Client: The target is a GIY-YIG domain-containing protein from the PVC group.

Target sequence: MVPSLSRDTPVVYILSLRSGVFYVGCSTDFEARLREHEHGTACHTTRVDPPEGLLFVEVQPDFPTARRREAQIKRWSRAKKQALVNRDYRLLQQLSRSRE

Starting antibody Fv: VH: QVQLTESGPGLVAPSQSLSITCTVSGFSLTSHMLHWVRQPPGKGLEWLVVIEPDGSGIYNSALKSRLSISKDNSKSQVFLKMNSLQTDDTAMYYCARGWVLAYWGQGTTLTVSS VL: DIELTQSPATLSVTPGDSVSLSCRASQSVLMLIHWYQQKSHESPRLLIKYAYRLESGIPSRFSGSGSGTDFTLSINSVETEDFGMYFCQQQLSQPFTFGGGTKLEIK

Folding the sequences together gives this model.
């Protein structure tokens, strides 16, 4: 029996880049995507600003949902992304209200 | 060459506070994250906190009320402050660096005893 | 918090034996498990990252397998230098917890 693979598991994730910037992405094959980021073949952004850490991973029910969640998080301020990384949902809620 | 060196007071009485320092070389704290991990004698590893390039800390929630992390980029030093020490805080304290913790200091022992 | 349960707590073997060490997560961590070795009076040493990937400089007798909740570190033909503690760590969600460890000792 082949062990259960993580292929086709949609995720949204946040990388801390060397510059200190957060990179938000999504993938259905997260292991492969991580290798691409490590080798500088994923995208221009992480090639020129290499990832320093993986801070957040969130499983999604399907890829369209993962893409919508990725787009939502990308629009957030650094403070909101940090609150999500810390899993500080009270602070995240407070920061979202002040932007309403 | 990447090097990490921990230093601290060694022996502290219960209920007091302390600061443990990680001095780094071979890389910049403005572009790398640094973790603290501890190990009580004869026991396993416990992840404590990581400090991000911008100085933000991500804390183990079980210890967050007693921990504070900060750094001085110009001195290449990271500081872990712990309050309300108890005897079960006795451990070897390590700083470590990496996406996955590939670089470790040699550790510094903290003993909390009357 | 995600708990990692390592078993057995202690494994006594003779050099040349092949062994498997278990790490079980309280919830799926995908493939985000790393394995460390710690010899007496030394700092931890990264062996395997992302369940399967051998870190540069680590002997090929070490291998990793598993996904989701159940992970295994295997050592094919244990050598005397392999005795010590082994820890798994998850990187799915902070706090980035470690397992309680398995002691590999000489029989």
């Amino acid at each position: 029996m082949v062990p259960s693979l993580s292929r086709d598991t949609p995720v949204v994730y946040i990388l801390s880049l060397r510059s200190g910037v957060f990179y938000v992405g999504c993938s259905t094959d997260f292991e492969a995507r991580l290798r691409e980021h490590e080798h500088g073949t994923a995208c221009h952004t992480t090639r020129v600003d290499p990832p320093e850490g993986l801070l957040f991973v969130e499983v999604q029910p399907d890829f369209p949902t993962a893409r919508r969640r990725e787009a939502q998080i990308k629009r957030w301020s650094r403070a909101k992304k940090q609150a999500l990384v810390n899993r500080d949902y009270r602070l995240l809620q407070q920061l979202s209200r002040s932007r309403e | 060459q990447v090097q990490l060196t921990e230093s601290g007071p060694g022996l502290v009485a219960p209920s007091q506070s302390l600061s443990i320092t990680c001095t780094v070389s071979g890389f910049s704290l403005t572009s790398h994250m640094l973790h603290w991990v501890r190990q009580p004698p004869g026991k396993g590893l416990e992840w404590l906190v990581v400090i991000e390039p911008d100085g933000s800390g991500i804390y183990n929630s079980a210890l967050k009320s007693r921990l504070s992390i900060s750094k001085d980029n110009s001195k290449s030093q990271v500081f872990l402050k712990m309050n309300s020490l108890q005897t079960d805080d006795t451990a070897m304290y390590y700083c470590a660096r990496g996406w996955v913790l590939a670089y470790w200091g040699q550790g510094t022992t903290l003993t909390v005893s009357s | 918090d995600i708990e990692l349960t390592q078993s057995p707590a202690t494994l006594s073997v003779t050099p040349g034996d092949s062994v498997s060490l278990s790490c079980r997560a309280s919830q799926s961590v995908l493939m985000l498990i790393h394995w460390y070795q710690q010899k007496s009076h030394e700092s931890p040493r990264l062996l395997i990252k992302y369940a399967y990937r051998l870190e540069s400089g680590i002997p090929s007798r070490f291998s990793g397998s598993g996904s989701g909740t159940d992970f295994t570190l295997s050592i094919n033909s244990v050598e005397t230098e392999d005795f010590g503690m082994y820890f798994c760590q998850q990187q799915l969600s902070q706090p980035f917890t470690f397992g309680g460890g398995t002691k590999l000792e000489i029989k």

Consultant: Every structure and change in binding discussed here is computed, not measured.

Client: Numbering sequentially along each chain, the first design swaps heavy-chain (HC) M33, which rests against target E52 and L55. Is HC M33R predicted to be a stronger binder than the start, or a weaker one?

Consultant: A much weaker one. Arginine touches target E52 and G53 but leaves L55. HC E52 trades its bonds to target R78 and Q82 for one to S16, and light-chain (LC) S93 loses its hydrogen bond to target R87. The long, charged side chain probably unsettles its neighbours.

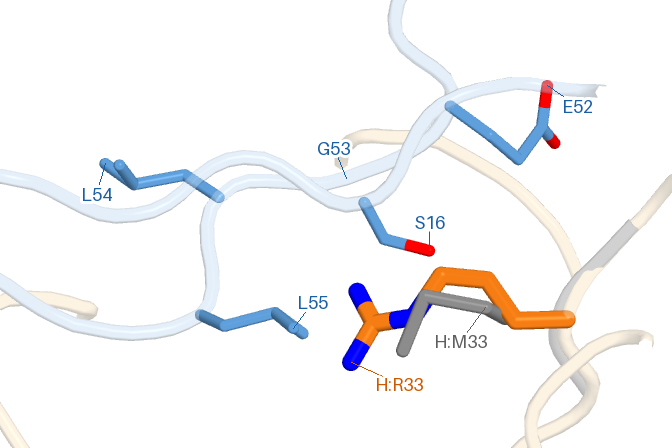
HC M33R, with the old side chain gray, the new one orange, and target residues including E52, G53 and L55 blue. Here and below, any dashes link polar atoms that lie close in one sampled model; a bond that most other predictions lack is treated as absent in the text.

Client: HC P53 contacts target G20, and LC L92 contacts target V57. Does combining HC M33R/P53A with LC L92F reduce predicted binding?

Consultant: Yes, it reduces it. Phenylalanine reaches target V57 and V59, but alanine only brushes target R18 and G20. HC E52 again loses its bonds to target R78 and Q82, which suggests the arginine is still a burden.

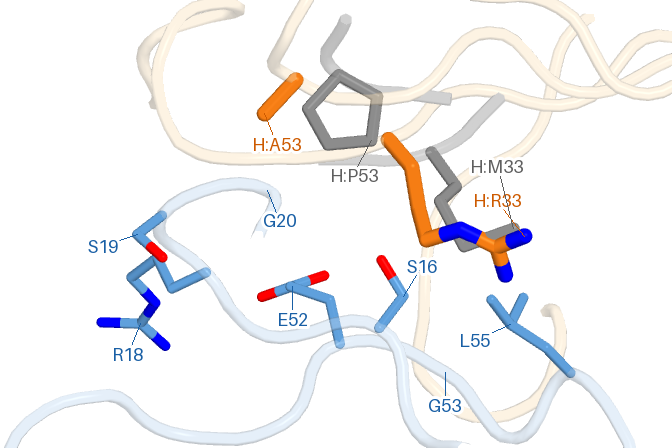
HC M33R/P53A near target R18, G20, E52 and L55.

Client: Imagine the start with HC M33K/G57R and LC L32I. Originally, HC M33 meets target E52 and L55, HC G57 grazes target N86, and LC L32 lies against target F30 and L54. How would affinity compare?

Consultant: Predicted affinity is far lower. No reliable bound arrangement emerges, so there are no contacts to explain it.

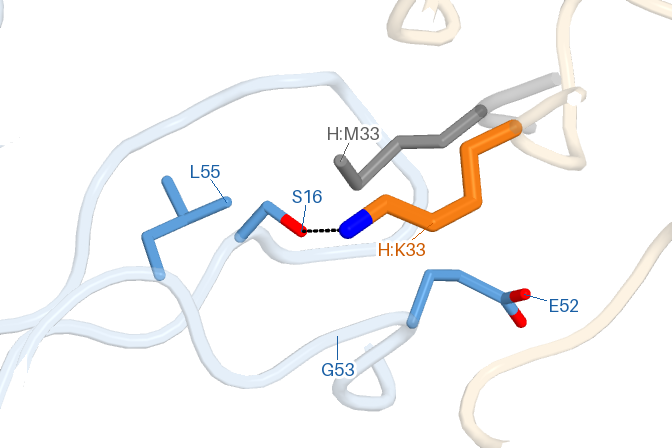
HC M33K near target S16, E52, G53 and L55.

Client: HC S56, G57 and R97 only skim target Q82, N86 and E52, respectively. My colleague expects HC S56Q/G57Q/R97F to bind more poorly than the running best. Is that true?

Consultant: Yes, the prediction agrees. HC Q56 settles against target Q82, while the other two remain marginal. These contacts don't explain the decline.

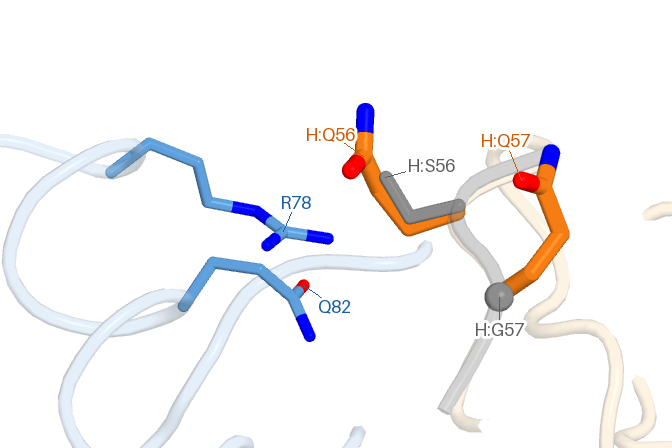
HC S56Q/G57Q near target R78 and Q82.

Client: LC R53 forms a salt bridge with target E38 while lying against the like-charged R35. HC R97 grazes target E52, and LC L92 contacts target V57. Hypothetically, would HC R97T with LC R53K/L92G make binding worse or better?

Consultant: Far worse, by prediction, with no dependable placement on the target. Glycine removes a hydrophobic side chain and may loosen its loop, but no swap can be singled out.

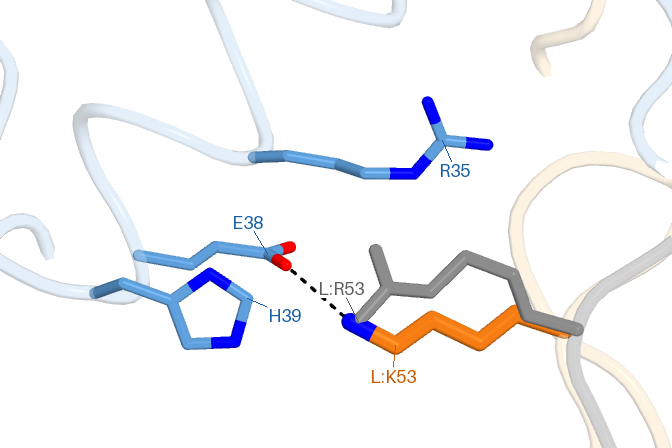
LC R53K near target R35, E38 and H39.

Client: LC L30 touches target T9 and V59, while HC G98 and LC Y52 just reach target E52 and E31, respectively. Is HC G98Y with LC L30M/Y52I enhancing, neutral or detrimental?

Consultant: Strongly detrimental to computed affinity, so the start remains the running best. HC Y98 presses on target E52, LC M30 shifts to target V11 and F30, and LC I52 has no lasting contact. Crowding where glycine used to be is one possible cause.

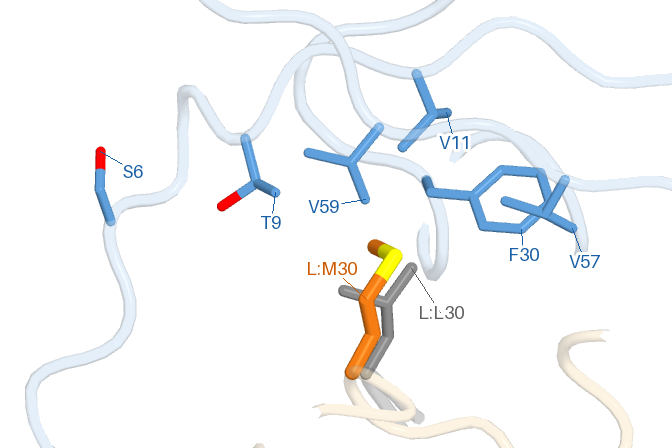
LC L30M near target T9, V11, F30 and V59.

Client: HC E52 touches target F22, forms a salt bridge with R78 and hydrogen-bonds to Q82. LC M31 meets target F30 and E31, and LC P95 has no stable contact. Does HC E52L with LC M31F/P95L give a stronger binder or a weaker one?

Consultant: A stronger one, as modelled, and all three swaps enter the running best. Both leucines reach target L55, HC L52 keeps target F22, and LC F31 adds target L34. HC S56 takes over hydrogen bonding to target Q82. Better hydrophobic coverage plausibly outweighs the lost salt bridge, though the credit belongs to the set.

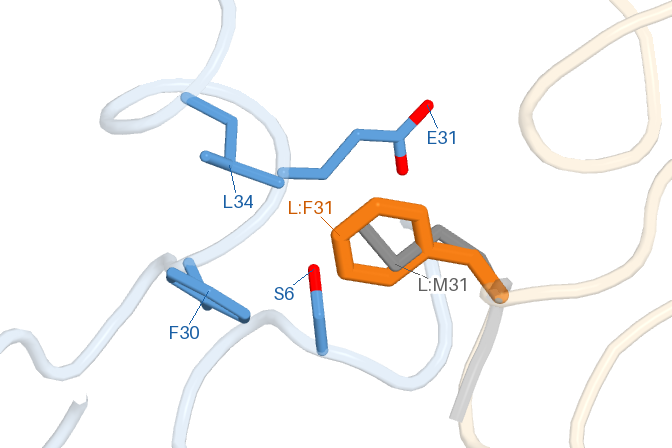
LC M31F near target F30, E31 and L34.

Client: Now HC S31 contacts target R18, HC G57 skims target Q82 and N86, and LC R53 still pairs with target E38 beside R35. Does HC S31D/G57V with LC R53V reduce binding?

Consultant: Yes, predicted binding falls. HC D31 gains a salt bridge to target R18, and the HC V57 backbone hydrogen-bonds to target Q82, but LC V53 loses touch with the target. Giving up the pairing with target E38 may cost more than the additions return.

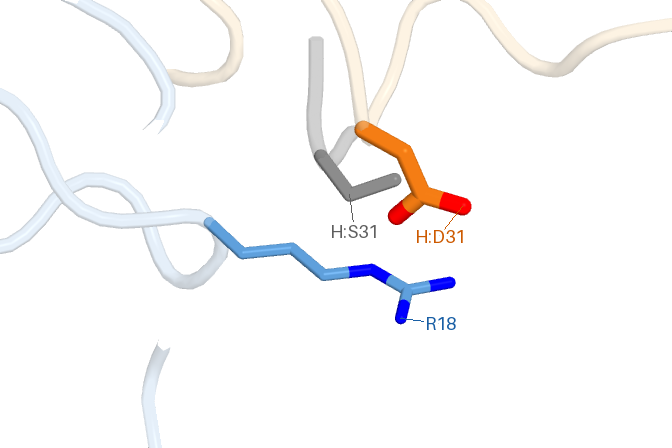
HC S31D beside target R18.

Client: HC H32 rests on target E52, LC Y52 hydrogen-bonds to target E31, and LC Q94 brushes target R87. Imagine the running best with only HC H32Y and LC Y52S/Q94A changed. How would affinity compare?

Consultant: Expected affinity is roughly unchanged, and the swaps are not kept. HC Y32 adds a hydrogen bond to target R18, and LC A94 pairs backbone to backbone with target L55. However, LC S52 disengages and LC L95 leaves target L55, so gains and losses may cancel.

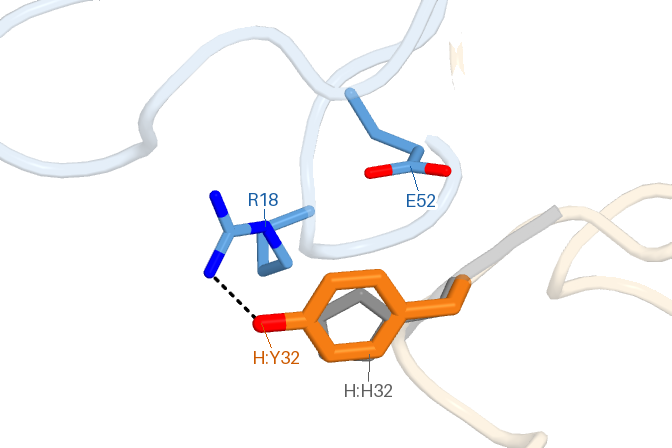
HC H32Y near target R18 and E52.

Client: In the running best, HC M33 touches target E52 and hydrogen-bonds to it through its own backbone. My colleague thinks HC M33R binds more poorly in this setting. What is your opinion?

Consultant: Your colleague matches the prediction. Arginine keeps that bond, adds a salt bridge to target E52 and bonds to the backbone of target L54. Yet HC H32 loses target E52, and LC L95 loses target L55. As before, accommodating arginine seems to cost contacts elsewhere, even with an opposite charge available.

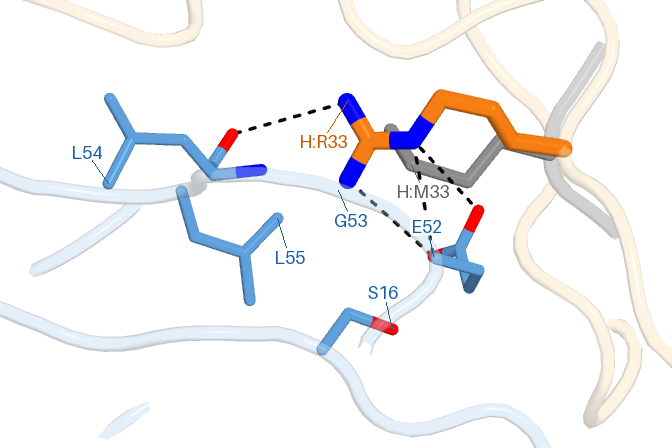
HC M33R near target E52, G53, L54 and L55.

Client: LC F31 lies against target F30, E31 and L34. Hypothetically, would LC F31H make binding worse or better?

Consultant: Neither, according to the prediction, so phenylalanine stays. Histidine keeps target F30 and E31 but loses L34, while LC L32 regains target F30. A more polar ring apparently serves about as well on this helix.

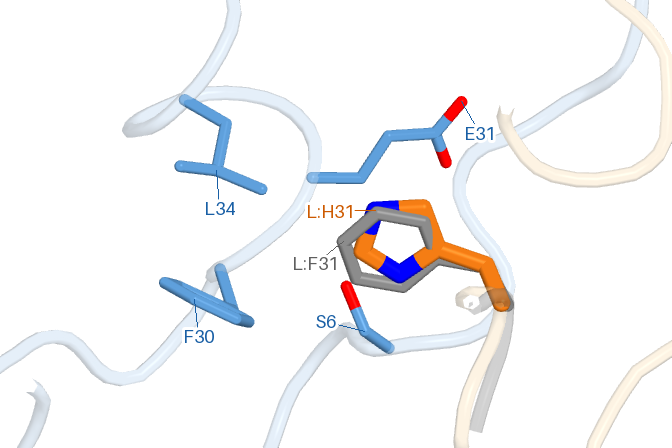
LC F31H near target S6, F30, E31 and L34.

Client: HC W99, in the third heavy-chain binding loop, spreads across target L15, L34, P51, E52 and G53. Would you classify HC W99N as enhancing, neutral or detrimental?

Consultant: Enhancing for predicted affinity, and it joins the running best. Asparagine keeps target G53 and hydrogen-bonds to the backbone of target L54. Elsewhere, HC M33 gains target G53, LC F31 gains target L5, and LC Y52 gains target V2. A small side chain satisfying a backbone group may let the antibody seat better than the bulky ring does.

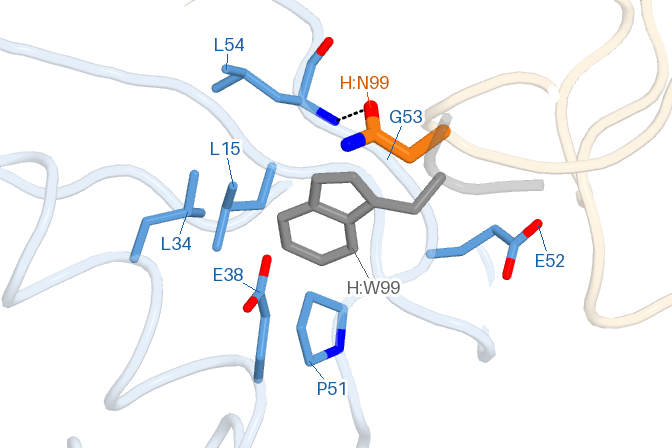
HC W99N near target L15, L34, P51, E52, G53 and L54.

Client: LC Y52 now touches target V2 and L5 and bonds to E31. LC Q94 grazes target R87, and HC V100 has no persistent contact. Is HC V100L with LC Y52S/Q94A stronger or weaker than the running best?

Consultant: Neither; it is predicted to bind equivalently and is not carried forward. HC L100 stays unengaged, LC A94 skims target L55, V85 and R87, and LC S52 loses the tyrosine's contacts. Those may be dispensable, or offset by HC I58 reaching target L55.

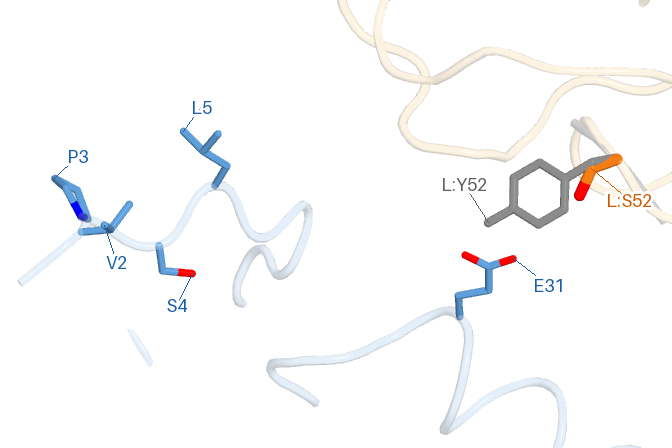
LC Y52S near target V2, L5 and E31.

Client: LC S93 makes only glancing contact with target R87. Does LC S93Y reduce binding?

Consultant: No, modelled binding holds, and serine stays. Tyrosine finds no stable partner, which probably explains the tolerance. HC I58 gains target L55 and HC K64 forms a salt bridge with target D88, without evident benefit.

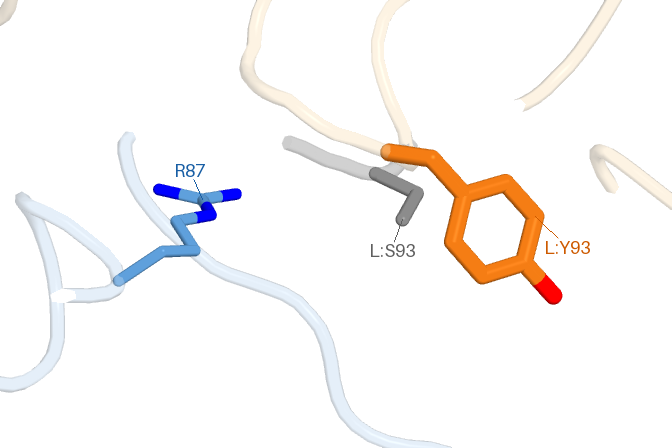
LC S93Y beside target R87.

Client: LC L92 sits against target V57. Imagine a version differing only by LC L92P. How would its affinity compare?

Consultant: Computed affinity is comparable, so leucine stays. Proline touches target L54, L55, F56 and V57, and its backbone hydrogen-bonds to target R87, while LC Y52 loses target L5. The contacts don't explain why this wider reach brings no gain.

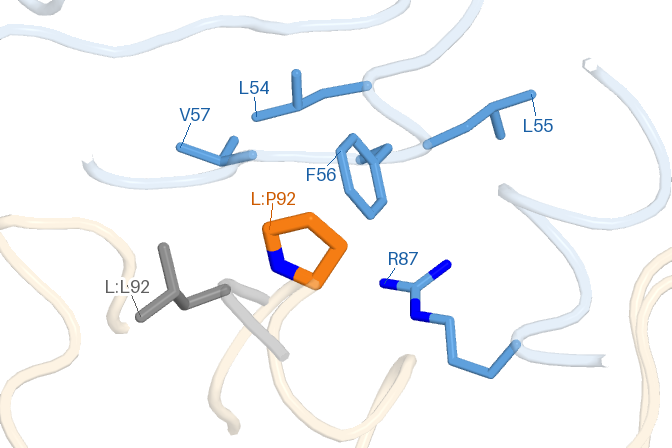
LC L92P near target L54, L55, F56, V57 and R87.

Client: Which design is best overall?

Consultant: The one carrying HC E52L/W99N and LC M31F/P95L. It is predicted to bind far better than the start, with a confidently modelled interface.

Final sequence: VH: QVQLTESGPGLVAPSQSLSITCTVSGFSLTSHMLHWVRQPPGKGLEWLVVILPDGSGIYNSALKSRLSISKDNSKSQVFLKMNSLQTDDTAMYYCARGNVLAYWGQGTTLTVSS VL: DIELTQSPATLSVTPGDSVSLSCRASQSVLFLIHWYQQKSHESPRLLIKYAYRLESGIPSRFSGSGSGTDFTLSINSVETEDFGMYFCQQQLSQLFTFGGGTKLEIK

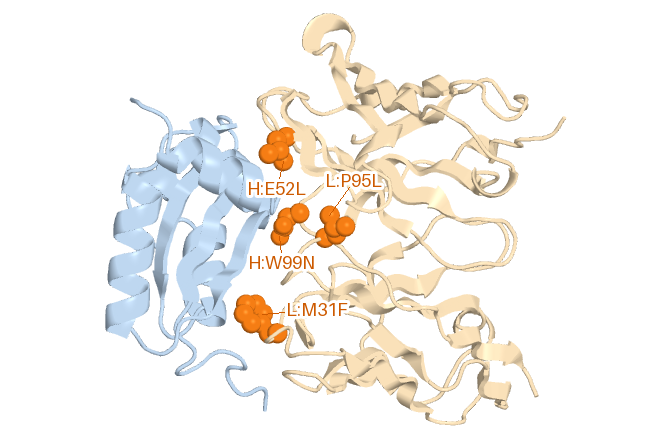
The final complex, with the target pale blue, the binder pale orange, and side chains that differ from the start as orange spheres.

Client: What does this target want from a binder?

Consultant: The predictions favor hydrophobic coverage with well-placed polar groups. HC L52 covers target F22 and L55, and LC F31 covers target F30, E31 and L34, though histidine is tolerated there. Their benefit appears only together with LC P95L. LC L30, L32 and L92 cover target V59, L54 and V57, respectively.

The clearest single preference is for a small hydrogen-bonding residue at HC 99, where asparagine meets the target L54 backbone and outperforms tryptophan. At HC 33, facing the same strand, uncharged methionine is favored. The best design also keeps salt bridges from HC D54 to target R78 and from LC R53 to target E38, though neither is tested alone.

The predictions argue against positive charge at HC 33, especially arginine. Swaps at HC G57, HC R97 and LC R53 deserve caution, but appear only in losing combinations. LC 52, 92, 93 and 94 tolerate some change, and extra contacts alone do not ensure better predicted binding.